Side-chain changes in a minibinder against Immunity protein 26

The starting design is a helical minibinder of 77 residues, set against a mostly loop-built surface of Immunity protein 26 from a Burkholderiaceae polymorphic toxin system. Every structure and outcome here comes from computation, and no binding has been measured.

Target sequence: MKMKEVINLLDGGKKSDPVLGDVFVMHMKGIGFIPGMVVKDDMKYGSERLYLIYIYNEISEDKNIGFRLVKENMIVPPALVTKMDWRANGGFEIIGNTQKAGMDVFKNHCFYDDLRMRYIDQNKEVCEKFDPCGIYAISNIGSEAISIYEKLNPGIEIVE

Starting binder sequence: MKKKKKRYKKYPVVREFIKEDVPGLNDDEVYEVLERVMKKLGVDPPENYRKFIKLLRKKGMTPEELKELVKKFAKKL

Co-folded model of the target and the binder:
């Protein structure tokens, strides 16, 4: 199953970089709008700047409802994406900003590095697994949309 | 041609993985190292990160072995 089969690409505008606290939505076909938030902007993977995002288990046919952005209510683990997901036809659409003081975020983040078979924290220091735990890799809206689809439709196999 | 450098734009995760293990390589150098690794393994480059992980596991390559192989080919650039 390809990204085009699970998501409608929204026009994120011409903004080059998201900013901390940006609230955005993605639009899943047959499901609705699902909000996310940019929670960290200082991580890198190699030389690639990454943004840590939460995507919330909040689904609505209306993107303007004032979503509840509670850190314990993520639909998938925190993910690392590039700015490209907010570019024109990138798929994410910014709908507002919580400002830094308003963000409900975990203090620490864990990531599994599958290539090196170990867990690391947000500072890339080796650690034991802890929650929230994502994947230490460059993700994107397509991969996240497929993961969300699988969570909402257990037992369906998705092929990227 | 299946070996054009543009196809490696599909593998940013693997490219950046190599840069973390052997800092100082530019994108073209990383691409060259990756080609030599894939040639050593006797396979075409995988389509994505998940398939790359599966390939390494199928070949029985440990993270340490991969890192040493990457360093070896990086020295020969």
């Amino acid at each position: 199953m390809k990204m085009k089969e699970v998501i409608n690409l929204l026009d994120g505008g011409k903004k080059s970089d998201p900013v901390l606290g940006d609230v955005f939505v993605m639009h899943m076909k047959g499901i609705g709008f699902i909000p996310g938030m940019v929670v960290k902007d200082d991580m890198k993977y190699g030389s690639e700047r990454l943004y840590l995002i939460y995507i919330y288990n909040e689904i609505s046919e209306d993107k303007n409802i004032g979503f509840r952005l509670v850190k314990e209510n993520m639909i998938v683990p925190p993910a690392l994406v590039t700015k490209m997901d907010w570019r024109a036809n990138g798929g994410f659409e910014i709908i507002g900003n919580t400002q830094k003081a308003g963000m409900d975020v975990f203090k620490n983040h864990c990531f599994y590095d599958d290539l090196r078979m170990r867990y690391i924290d947000q500072n890339k220091e080796v650690c034991e697994k802890f929650d929230p735990c994502g994947i230490y890799a460059i993700s994107n809206i397509g991969s996240e949309a497929i993961s969300i689809y699988e969570k909402l439709n257990p037992g369906i196999e998705i092929v990227e | 041609m299946k070996k054009k450098k543009k196809r490696y734009k599909k593998y940013p995760v693997v490219r950046e993985f190599i840069k973390e293990d052997v800092p100082g390589l530019n994108d073209d150098e990383v691409y060259e190292v990756l080609e030599r690794v894939m040639k050593k393994l006797g396979v075409d480059p995988p389509e994505n990160y998940r398939k790359f992980i599966k390939l390494l596991r199928k070949k029985g390559m440990t993270p340490e072995e991969l890192k040493e192989l990457v360093k070896k080919f990086a020295k020969k650039l």

The binder's second helix makes most of the polar contacts. Its R15 pairs with target E48, while E16 lies against target Y45, G46 and the like-charged E48. Both E16 and K19 hydrogen-bond to target S47. Binder E20 forms salt bridges with target R116 and K124 and a hydrogen bond with Y136, and D21 also pairs with R116.

Binder F17, Y49, F52, I53 and P63 gather around target L115. From the fourth helix, binder R57 engages both the side chain and backbone of target D114 and rests on M117. Each variant is made from the best design so far and compared with it.

1. The first variant combines E16→K, F17→M and I53→E, and the modelled interface deteriorates. The binder has no reliable placement, so the new contacts cannot be read. Lysine reverses a charge beside target Y45, methionine replaces the ring on target L115 and R116, and glutamate brings negative charge toward target D114 and L115. Any of these could be responsible.

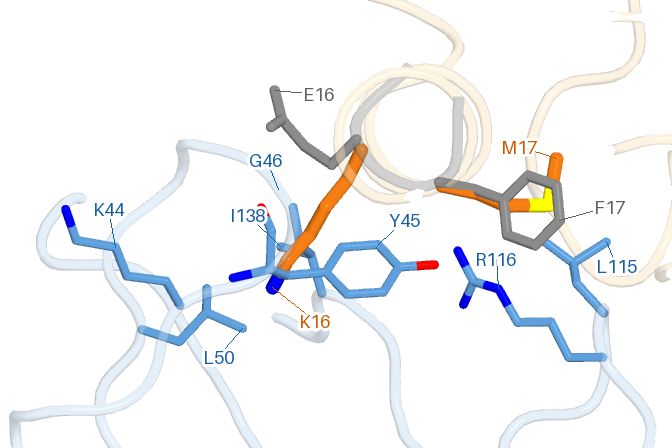
E16→K and F17→M overlaid on the earlier pose near target Y45, L115 and R116, with old side chains gray, new ones orange and target residues blue. Here and below, any dashes link polar atoms that lie close in one sampled model; the discussion ignores those that don't recur across predictions.

2. With D21→T, the modelled interface improves greatly. The aspartate's salt bridge to target R116 goes, and threonine makes no lasting target contact, but the binder shifts. Binder R15 leaves target E48 and E16 leaves S47, while binder P12 settles against target Y45 and I138, with a backbone hydrogen bond to Y45. Binder E16 now pairs with target R116 and K124 and hydrogen-bonds to Y136, largely taking over from E20, which keeps R116. Removing a competing carboxylate may let the helix find this better seat. T21 is carried forward.

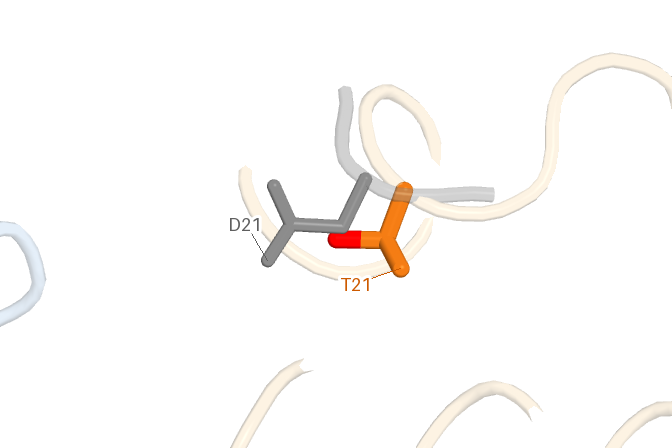
D21→T, with the old binder overlaid on the new pose and no target residue near enough to draw.

3. Next comes K9→E, in a binder loop, and the modelled interface deteriorates sharply. Neither side chain holds a contact with the target, so the contacts do not explain the loss. An effect on overall charge or on the binder's own structure is possible.

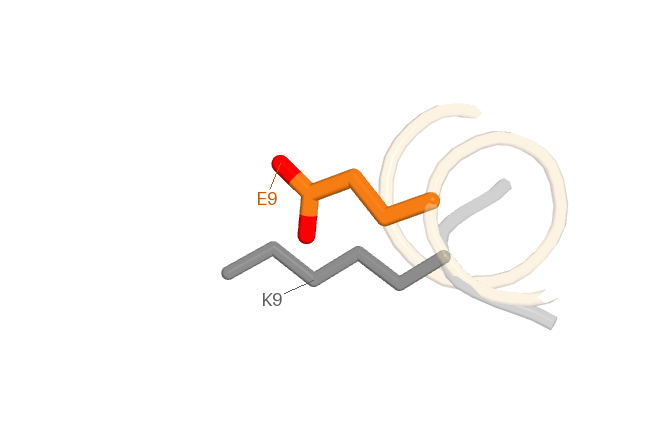
K9→E, with no target residue in drawing range.

4. E16→K, now on its own, makes the modelled interface deteriorate severely. The glutamate sits between target R116 and K124 and hydrogen-bonds to Y136, whereas the lysine variant cannot be placed with confidence. Putting a positive charge between two others probably turns attraction into repulsion.

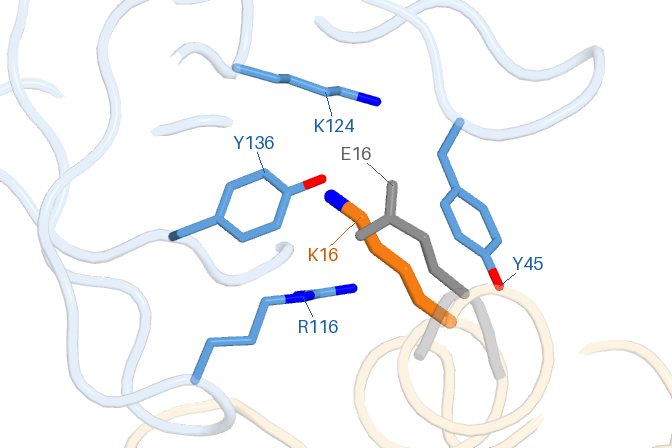
E16→K overlaid on the earlier pose among target Y45, R116, K124 and Y136.

5. After Y8→F, the modelled interface is essentially unchanged. This first-helix position has no persistent target contact with either ring, so the hydroxyl seems dispensable. The best design so far keeps Y8.

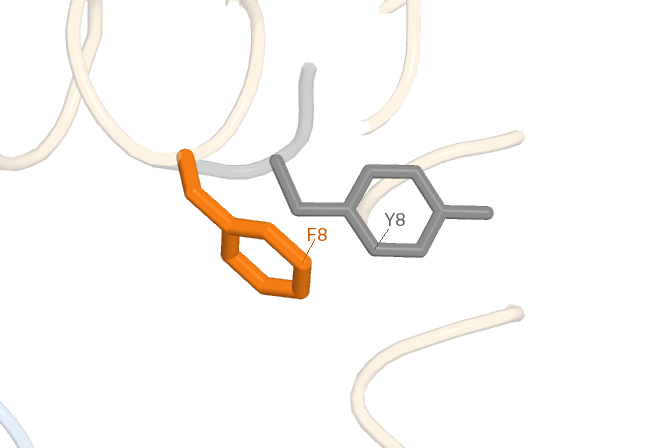
Y8→F, with no target residue close enough to show.

6. F17→E, M61→I and L66→F are made together, and the modelled interface deteriorates badly, leaving the pose uncertain. Binder F17 had covered target L115 and R116, L66 had only grazed L115, and loop residue M61 had no regular target contact. A carboxylate beside a leucine is the obvious suspect, although the other changes could disturb the binder's packing.

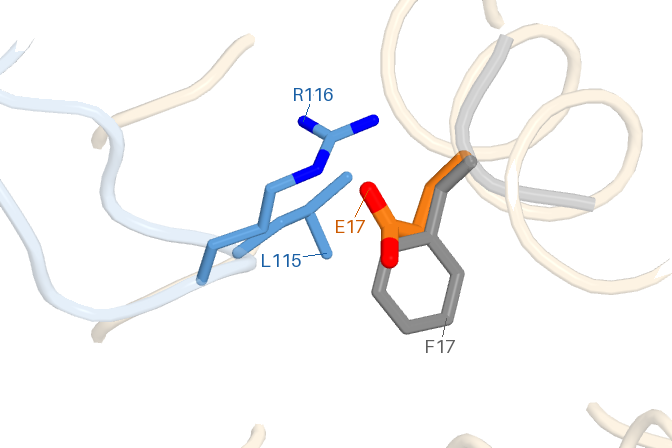
F17→E overlaid on the earlier pose beside target L115 and R116.

7. The change E20→Y brings a large deterioration of the modelled interface. Tyrosine cannot reproduce the glutamate's salt bridge to target R116, and no dependable pose emerges. The lost charge, the added bulk or both may be the cause.

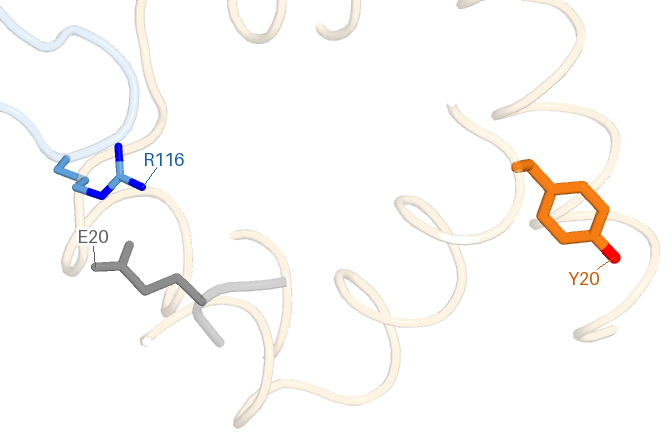
E20→Y overlaid on the earlier pose next to target R116.

8. Under E20→D, I53→T and R57→Y, the modelled interface deteriorates heavily. The binder's position is again unresolved. Aspartate keeps the charge but has less reach toward target R116, and threonine offers less nonpolar surface to target D114 and L115. Tyrosine replaces an arginine that hydrogen-bonded to the target's D114 backbone and lay on M117. Their separate costs are unknown.

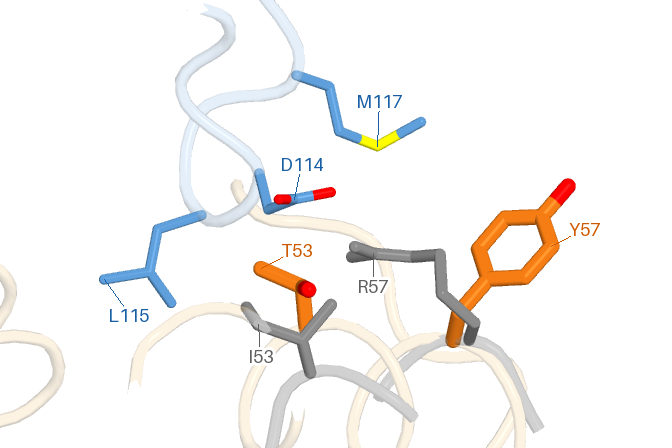
R57→Y and I53→T overlaid on the earlier pose by target D114, L115 and M117.

9. R50→K leaves the modelled interface about where it was. Both side chains merely brush target S143 from the fourth helix, and either positive residue appears adequate at this edge. R50 stays.

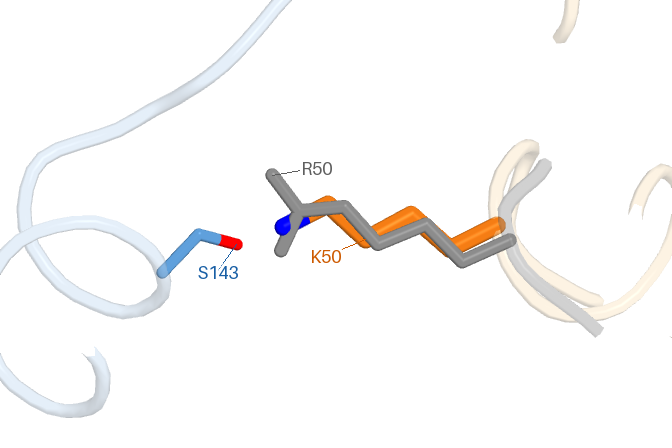
R50→K beside target S143.

10. When F17→S is made alone, the modelled interface deteriorates drastically. The ring had rested on target L115 and R116, and without it the binder finds no convincing pose. Small, polar serine presumably leaves that patch uncovered, and it may also weaken the binder's helix.

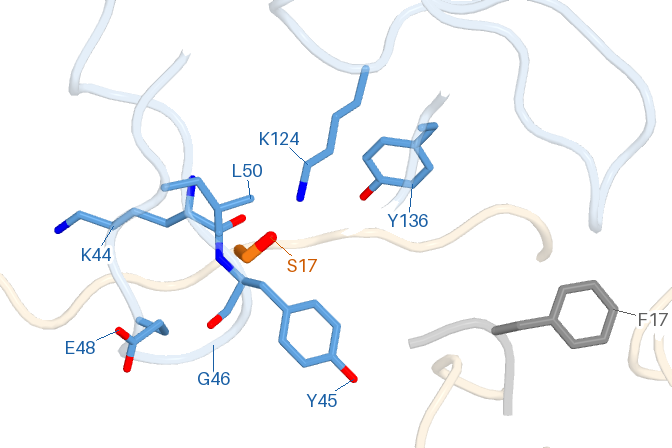
F17→S overlaid on the earlier pose, with target residues including Y45, K124 and Y136.

11. This variant carries K5→R, V13→I and P46→G, and the modelled interface improves. Binder V13 lay against target Y136; isoleucine keeps that contact, extends to target A137 and gains a backbone hydrogen bond with target Y45. Binder Y49, meanwhile, loses touch with target L115. Positions 5 and 46 stay clear of the target before and after. A fuller fit at 13 is plausible, but glycine could also relax the loop at 46, so the credit cannot be assigned. All three changes are carried forward.

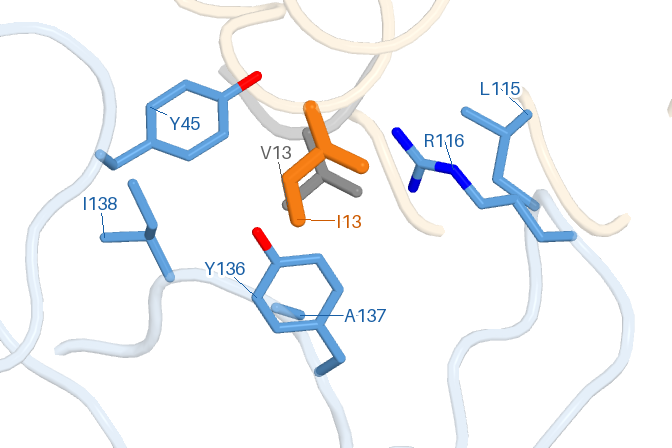
V13→I among target residues including Y45, Y136 and A137.

12. On trimming I53→A, the modelled interface deteriorates. Alanine still touches target D114 but no longer reaches L115, and binder I13 loses target A137. Binder Y49 and F52 come into contact with L115, and binder R50 pairs with target E144, yet these gains do not compensate. The larger aliphatic side chain seems to fit this spot better.

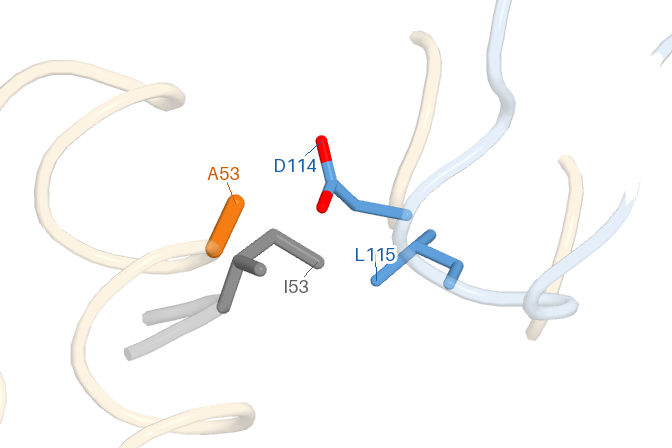
I53→A beside target D114 and L115.

13. The reversion R5→K makes no appreciable difference to the modelled interface. Neither residue engages the target, which suggests that the gain in variant 11 owes more to position 13 or 46. The best design so far retains R5.

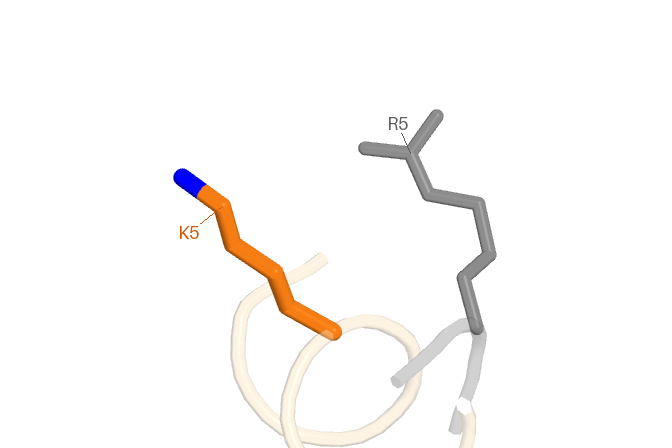
R5→K, with the old binder overlaid on the new pose and no target residue nearby to draw.

14. With F17→I, the modelled interface deteriorates. Isoleucine still lies against target L115 and R116. Binder V14 and Y49 pick up L115 and binder R50 pairs with target E150, while binder I13 loses target A137. Nonpolar character seems enough to preserve a pose, which serine did not, but the broad ring probably covers the patch better.

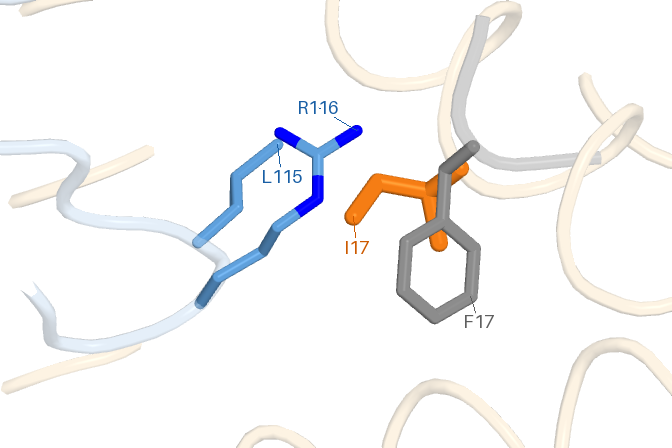
F17→I against target L115 and R116.

15. Y8→F, K9→E and I13→V come together, and the modelled interface deteriorates. Valine touches target L115 and Y136 but gives up A137 and the backbone hydrogen bond to Y45. Positions 8 and 9 remain out of contact. Since K9→E was already costly alone, this result does not establish how much I13 is worth.

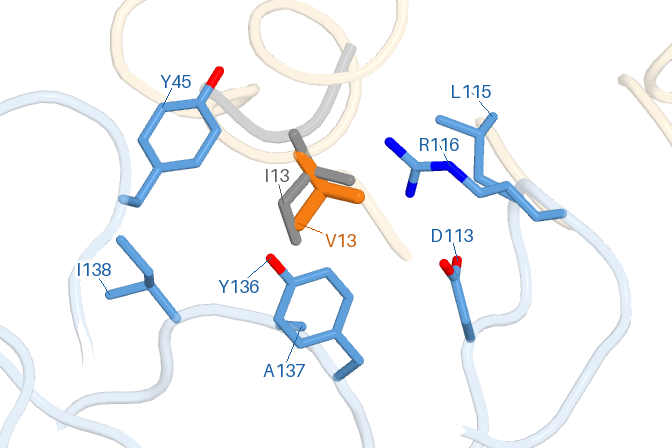
I13→V among target residues including Y45, L115, Y136 and A137.

16. For E16→Y, the deterioration of the modelled interface is large. The ring lies on target Y45 and G46, but the salt bridges to target R116 and K124 and the hydrogen bonds to Y45 and Y136 vanish. Binder P12 also loses its hydrogen bond to target Y45, and I13 its contact with target Y136. Aromatic packing appears a poor substitute for the carboxylate.

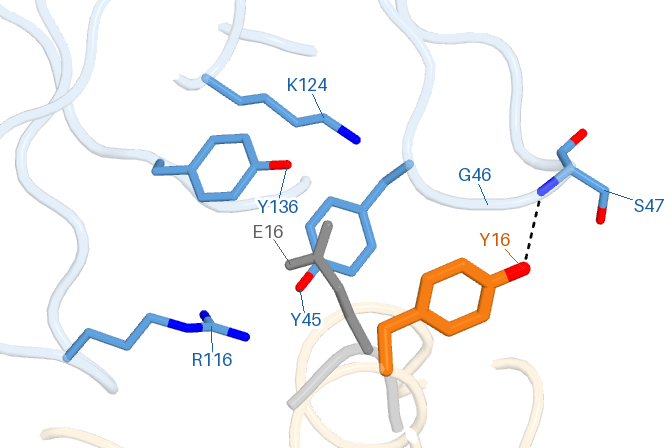
E16→Y near target Y45, G46, R116, K124 and Y136.

17. The next variant has R15→Q, E16→Q and Y49→W, and the modelled interface deteriorates steeply. Position 15 loses only a glancing contact with target Y45. Tryptophan keeps target A137 and adds L115, while binder I53 loses L115. Q16 still touches target Y45 but makes none of the glutamate's salt bridges or hydrogen bonds. That fits the apparent need for negative charge at 16, though the change is not isolated here.

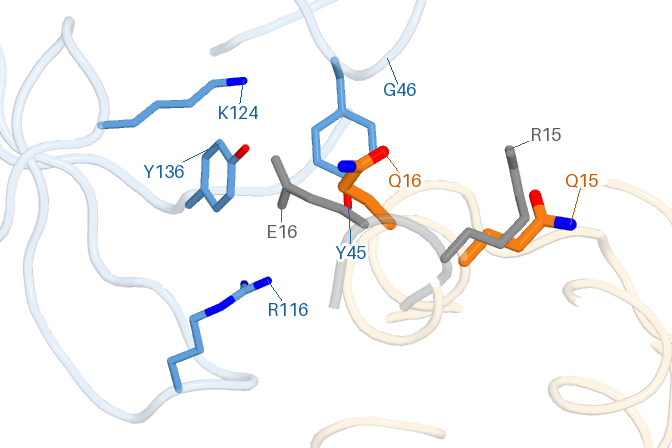
E16→Q and R15→Q with target Y45, G46, R116, K124 and Y136.

18. Combining Y49→F, R50→Y and P63→D makes the modelled interface deteriorate greatly. Binder F49 keeps target A137, and position 50 trades a faint contact with target I135 for packing on A137. D63 touches target R116 and M117 as proline did, without forming a salt bridge. These similar contacts do not account for the loss, which might reflect removing proline from the fifth helix or placing a charge against methionine.

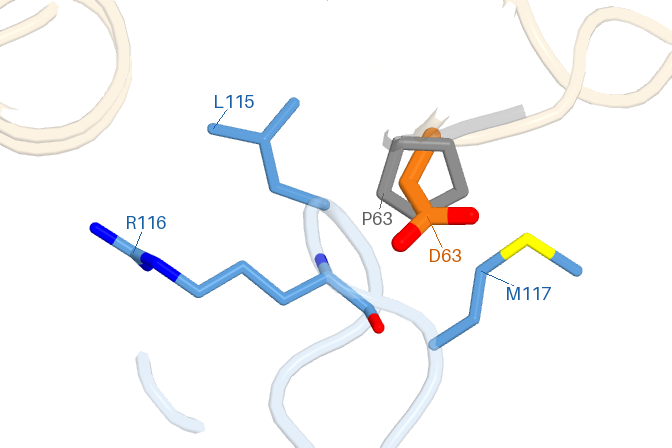
P63→D beside target L115, R116 and M117.

The best design overall is variant 11, which differs from the start by K5→R, V13→I, D21→T and P46→G. Its modelled interface is greatly improved and confidently predicted.

Final binder sequence: MKKKRKRYKKYPIVREFIKETVPGLNDDEVYEVLERVMKKLGVDPGENYRKFIKLLRKKGMTPEELKELVKKFAKKL

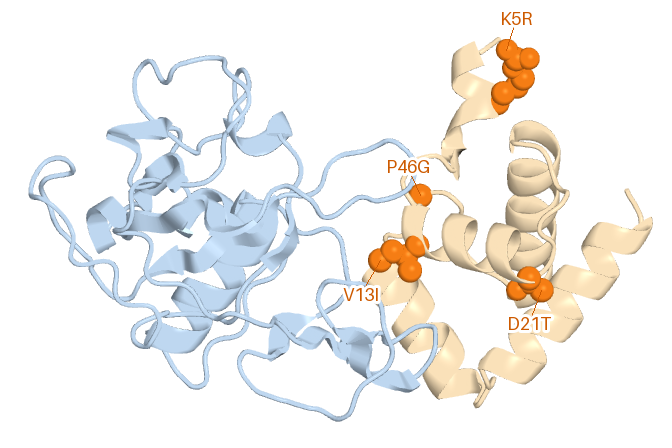
The whole final complex, with the target pale blue, the binder pale orange and the side chains that differ from the start as orange spheres.

Against this target, the predictions favor a binder that meets a positive patch with well-placed acids and covers the nonpolar surface beside it. Binder position 16 wants glutamate, reaching target R116, K124 and Y136, and position 20 favors glutamate against R116. Target L115 is best served by an aromatic ring at binder 17 and a full-sized aliphatic residue at 53, with L66 alongside. Binder P12 and I13 cover target Y45 and Y136 to I138, while Y49, R57 and P63 complete the rim at target A137, D114 and M117, though none of these was changed alone.

The predictions disfavor a positive or neutral residue at binder 16, tyrosine at 20, and smaller side chains at 17 or 53. They also disfavor glutamate at 9, despite its lack of target contact, while tolerating conservative changes at 5, 8 and 50. At 21 they prefer neutral threonine to aspartate, so a salt bridge is worth keeping only if it suits the pose of the whole binder.